# Mutations in a minibinder against a carboxymuconolactone decarboxylase-like protein

The target was a bacterial protein containing a carboxymuconolactone decarboxylase-like domain. The sequence used may represent only one domain of the full protein.

Target sequence: MEYKEVAKKTINHLYSAHASIRTSGIDPQIIALAELYVSQINGCAYCCAFHAHELRDMGLSQEVIDKIPGYKHSNAFSKKQQLALELAEAVTFLSDKIETVKAHLAEYFSEREIVELTTSISLMGALNRLRITVGDKS

The site lay on target helices. It offered aromatic side chains, including Y15, Y46, F50 and H53, along with charged ones such as K4, R22, E54, R56, D57 and R131.

The binder was a helical miniprotein of 72 residues that faced the site mainly with its second and third helices.

Starting binder sequence: MTFEEFLRRARSIERRVIENRDDNFSLVELKFEFIRLKNEAEAEGLSEEELQEGRKIVFRAIKYAYNYLDNQ

Each variant carried one mutation of the incumbent, the best design at that point, and was compared with it. All structures and effects on binding were computed, and none was measured in an experiment.

## F32V

F32V probably left the binder holding the target far less tightly. In the starting design, F32 on binder helix 2 nestled against target Y46, A49, F50 and H53. With valine there, the complex could not be modelled reliably, so the new contacts were unknown. A small, branched side chain presumably could not cover this largely aromatic patch as the ring had. The starting design remained the incumbent.

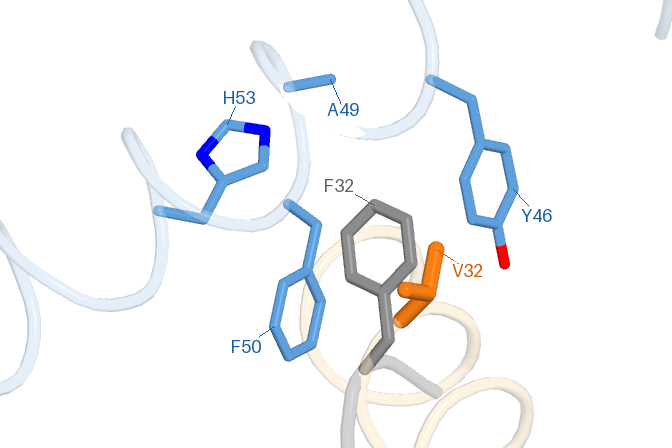
Binder mutation F32V is shown with target Y46, A49, F50 and H53, with the old side chain in gray, the new one in orange and target residues in blue. The close-ups each come from a single predicted structure, whose polar contacts are dashed; only those that persist from model to model count as bonds in the text.

## D23W

The binder was altered by D23W, and its predicted grip on the target loosened. D23, in the binder loop before helix 2, had formed a salt bridge with target K4. The tryptophan variant gave no trustworthy bound arrangement. Losing the negative charge, adding a bulky ring to a loop, or both may have been responsible, and D23 was kept.

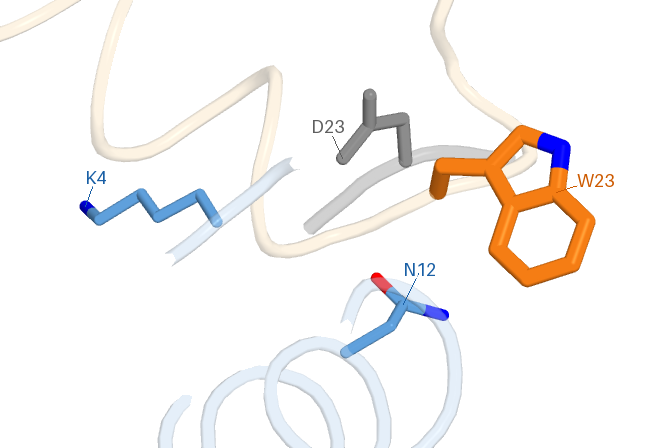
Binder mutation D23W is shown with target K4 and N12.

## V28S

Against the incumbent, the V28S variant roughly tied on predicted affinity. V28 on binder helix 2 had touched target Y15 and F50, whereas serine reached only Y15. Elsewhere, binder D23 and N24 gained hydrogen bonds to target N12, and binder R36 met target H53. Binder N24 lost its hydrogen bond to target S16, and binder Y66 lost contact with target T23. These gains and losses may have cancelled out. The mutation was not carried forward.

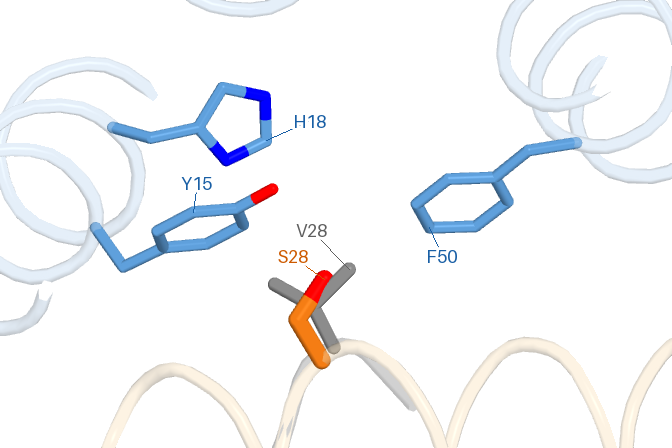
Binder mutation V28S is shown with target Y15, H18 and F50.

## I35L

Per the model, I35L probably enhanced recognition of the target by a large margin. Isoleucine at this position on binder helix 2 had rested against target H53 alone, while leucine also reached target E54 and D57. Binder E42 gained a salt bridge with target R56, although a backbone hydrogen bond between binder N24 and target N12 disappeared.

The two side chains are the same size, but leucine branches farther from the backbone and suits a helix better. That shape plausibly let it lie along more of the target helix, including the carbon portions of the acidic residues. The I35L variant became the incumbent.

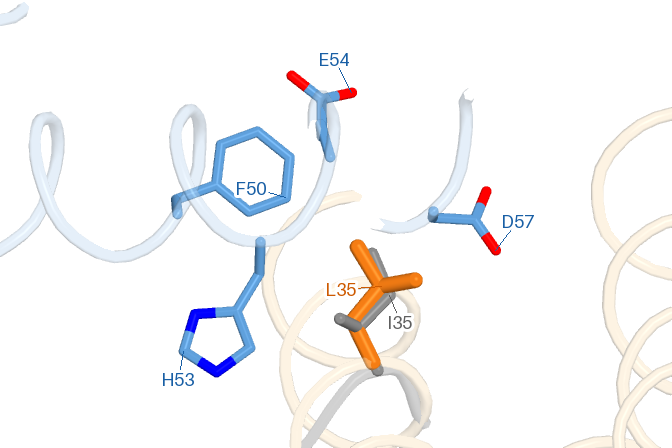
Binder mutation I35L is shown with target F50, H53, E54 and D57.

## L35V

The computed change in binding for L35V was a large decrease. Valine still touched target H53 and D57 but no longer reached E54. Binder N39 gained a hydrogen bond to the backbone of target H53, and binder N24 lost the one to target S16. Valine and isoleucine both branch next to the backbone, both missed target E54, and both fared much worse than leucine. This suggested that reach and shape mattered here beyond hydrophobic character alone. L35 was retained.

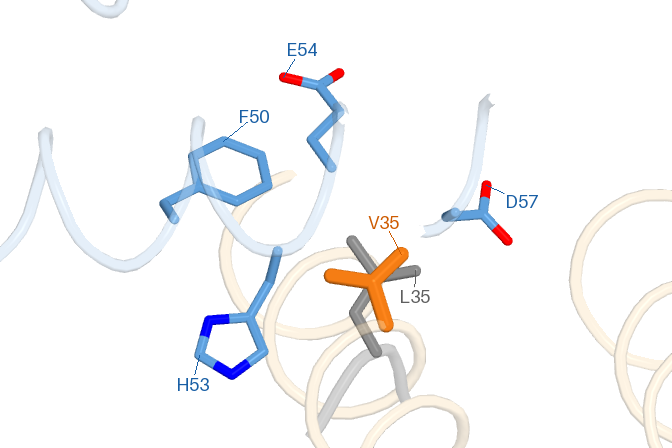
Binder mutation L35V is shown with target F50, H53, E54 and D57.

## N24I

N24I probably left the binder less tightly bound in the modelled complex. N24, at the start of binder helix 2, had lain against target Y15 and S16 and hydrogen-bonded to S16. Isoleucine instead touched target N12, Y15 and A19, without that hydrogen bond. The salt bridge from binder D23 to target K4 was also lost, as was the contact of binder Y66 with target T23. A bulky, branched side chain may have disturbed how this end of the helix sat on the target. The incumbent was unchanged.

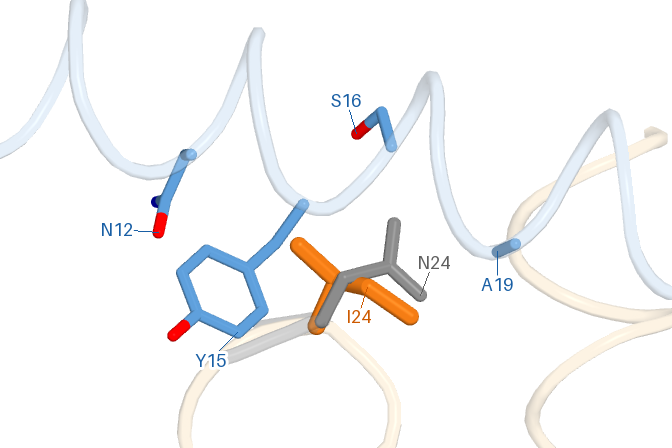
Binder mutation N24I is shown with target N12, Y15, S16 and A19.

## Y66V

When the binder was altered by Y66V, its predicted grip stayed about as it was. Y66 on binder helix 3 had leaned on target A19 and T23, while valine only grazed T23. The ring's contacts therefore seemed to contribute little in this design. With no advantage to valine, Y66 stayed.

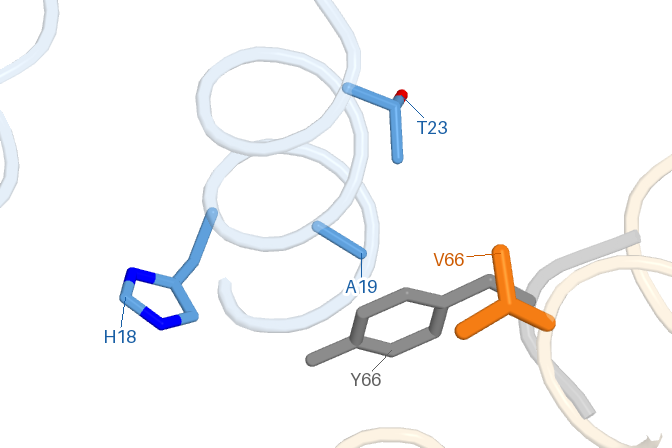
Binder mutation Y66V is shown with target H18, A19 and T23.

## E29M

Against the incumbent, the E29M variant lost on predicted affinity. E29 on binder helix 2 had formed a salt bridge with target R131. Methionine lay against target Y46 and R131 but offered no charge, and binder F25 lost contact with target Y3. The new nonpolar contact apparently did not make up for these losses, and E29 was kept.

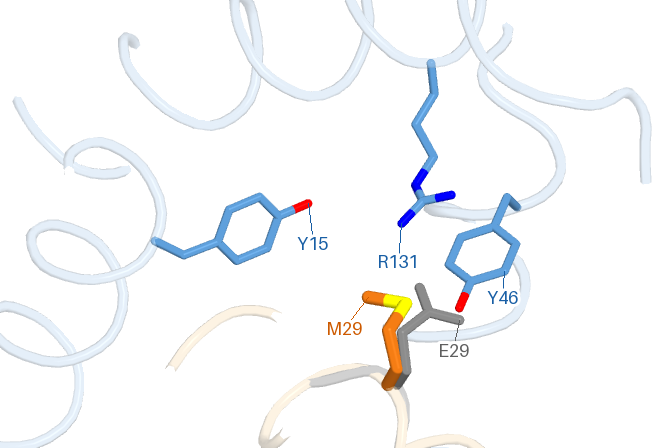
Binder mutation E29M is shown with target Y15, Y46 and R131.

## F32L

Per the model, F32L probably impaired recognition of the target. Leucine at this helix 2 position preserved the binder's contacts with target Y46, F50 and H53 but not with A49. Both aliphatic replacements had now fallen short of phenylalanine, which suggested that the patch needed the reach and flat face of a ring. F32 remained in place.

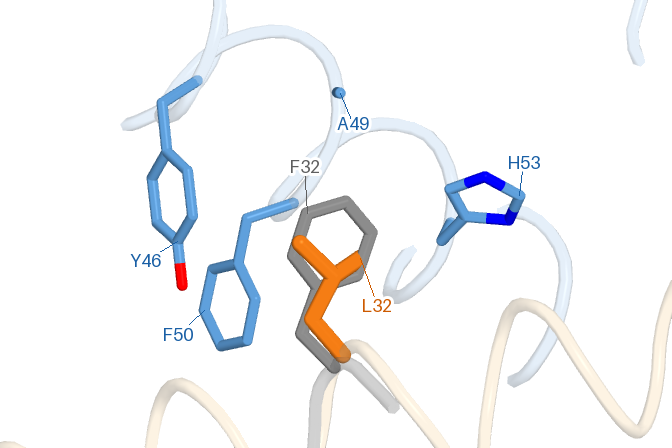
Binder mutation F32L is shown with target Y46, A49, F50 and H53.

## R55L

For R55L, the predicted change in binding was a steep decrease. R55 on binder helix 3 had both pressed against target D57 and formed a salt bridge with it. Leucine hardly reached that residue. The outcome pointed to a need for a long, positively charged side chain opposite this carboxylate, and R55 was retained.

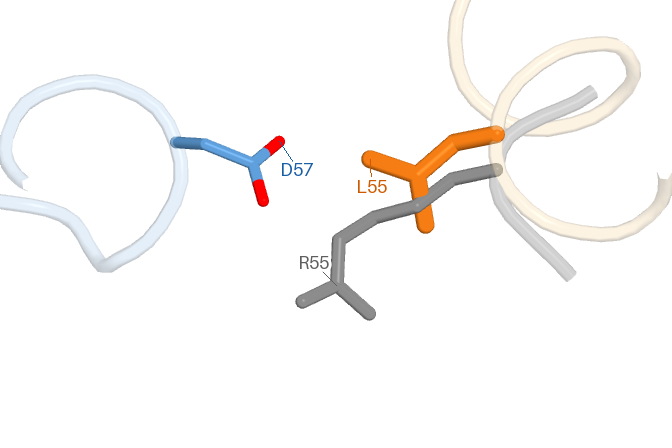
Binder mutation R55L is shown with target D57.

## S12D

S12D was predicted to leave the binder holding the target about as tightly as before. Position 12 lay on binder helix 1, where neither serine nor aspartate made any persistent contact with the target. The added charge was presumably too far from the interface to matter. The mutation was not adopted.

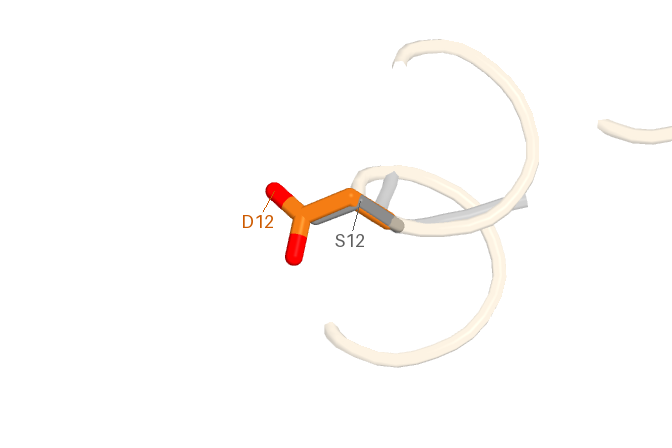
Binder mutation S12D is shown, with no target residue near enough to be drawn.

## N39E

The binder was altered by N39E, and its modelled grip on the target tightened. N39 on binder helix 2 had touched target H53 and hydrogen-bonded to target R56. Glutamate kept the H53 contact and formed a salt bridge with R56. Binder E42 gave up its own salt bridge to that arginine, while the backbone hydrogen bond between binder N24 and target N12 returned.

Position 39 may have been the better place from which to pair with target R56, since a single side chain there could supply both charge and packing. N39E joined I35L in the incumbent.

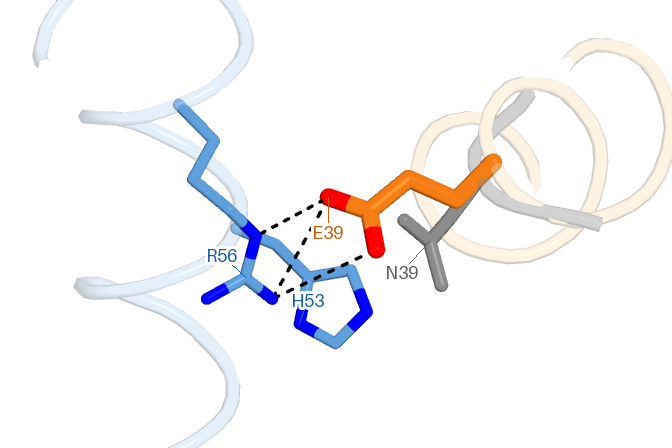
Binder mutation N39E is shown with target H53 and R56.

## K38Y

The K38Y variant lost to the incumbent on computed affinity. K38 on binder helix 2 had formed a salt bridge with target D57, whereas tyrosine found no lasting partner on the target. As with R55L, removing a positive charge beside target D57 was the likely cost. K38 was kept.

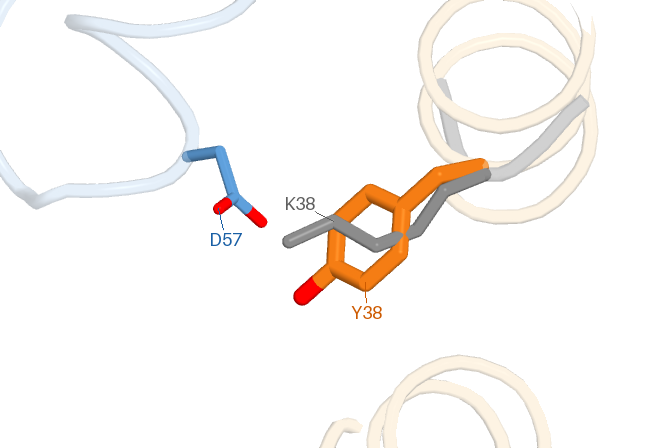
Binder mutation K38Y is shown with target D57.

## N24G

According to the model, N24G probably enhanced recognition of the target. Binder N24 had touched target Y15 and S16, with a hydrogen bond to S16 and a backbone hydrogen bond to N12. Glycine merely brushed target Y15. On binder helix 3, however, L69 now met target A19, and D70 touched and hydrogen-bonded to target S20. Contacts of binder F25 with target I11 and of binder Y66 with target T23 were lost.

The contacts at position 24 itself did not explain the gain. Removing the side chain may have let the binder settle with the end of helix 3 closer to the target, a reading consistent with the poorer result for bulky isoleucine. N24G was carried forward with I35L and N39E.

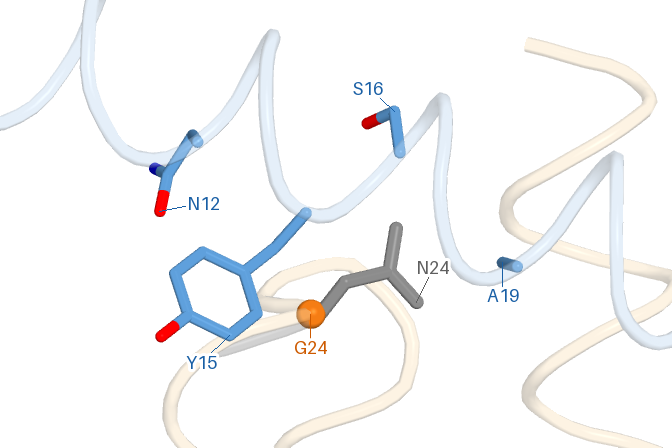
Binder mutation N24G is shown with target N12, Y15, S16 and A19.

## S26T

The computed change in binding for S26T was essentially none. S26 on binder helix 2 had only skimmed target K4, while threonine hydrogen-bonded to it. Binder Y66 also gained contact with target H18. A hydrogen bond to a flexible lysine may have offered little over contact with water. The incumbent kept S26.

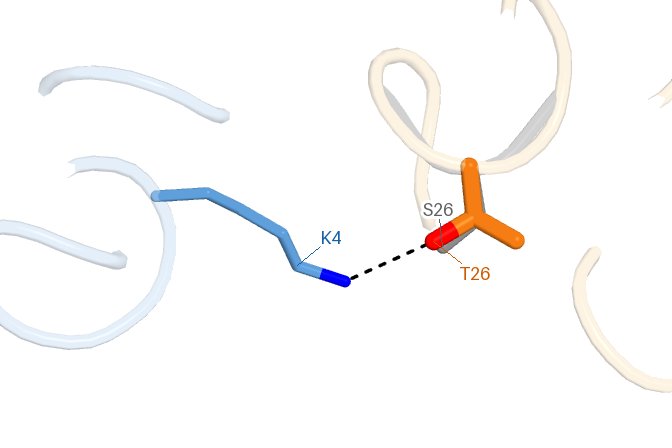
Binder mutation S26T is shown with target K4.

## R36L

Against the incumbent, the R36L variant came out about level on predicted affinity. Arginine and leucine at this position on binder helix 2 both rested on target H53, and binder E39 gained a hydrogen bond to that histidine in the variant. The contact seemed to depend on the side chain's carbon portion more than its charge. The mutation was not carried forward.

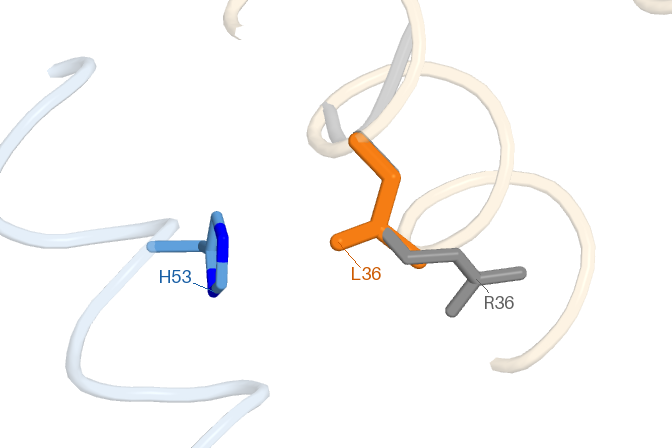
Binder mutation R36L is shown with target H53.

## The design with N24G, I35L and N39E

The best design overall carried N24G, I35L and N39E. Its predicted binding was far better than that of the starting design, and its interface was modelled with confidence.

Final binder sequence: MTFEEFLRRARSIERRVIENRDDGFSLVELKFEFLRLKEEAEAEGLSEEELQEGRKIVFRAIKYAYNYLDNQ

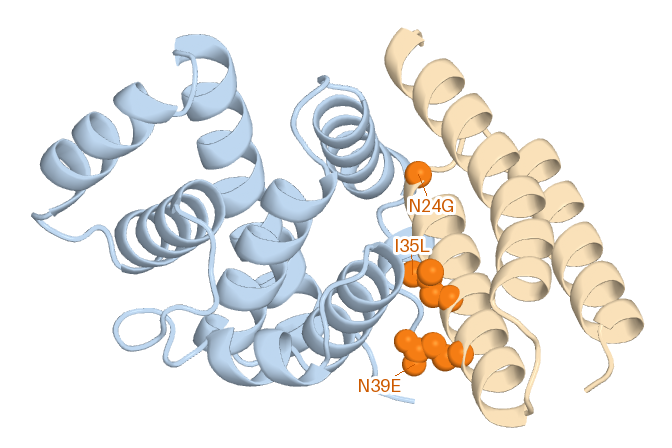
The whole final complex is shown with the target in pale blue, the binder in pale orange and the side chains that differ from the start as orange spheres.

## What the predictions favored for this target

The predictions favored a nonpolar face on binder helix 2, with phenylalanine at position 32 against target Y46, A49, F50 and H53, and leucine at position 35 along target H53, E54 and D57. Binder F25 and V28 extended that face to target Y15, although F25 was never varied and position 28 tolerated serine.

Around this face, they favored complementary charges: binder K38 and especially R55 opposite target D57, and glutamate at binder position 39 opposite target R56. Binder D23 and E29 also outperformed their replacements, though their salt bridges were not evident in the final complex. Glycine did best of the residues tried at binder position 24, possibly by letting helix 3 reach target A19 and S20. The mutations tried at binder positions 12, 26, 36 and 66 made little difference.

The binder changes to avoid, by these predictions, were aliphatic side chains in place of the ring at 32, valine or isoleucine at 35, bulky hydrophobic residues at 23 or 24, and uncharged replacements at 29, 38 or 55.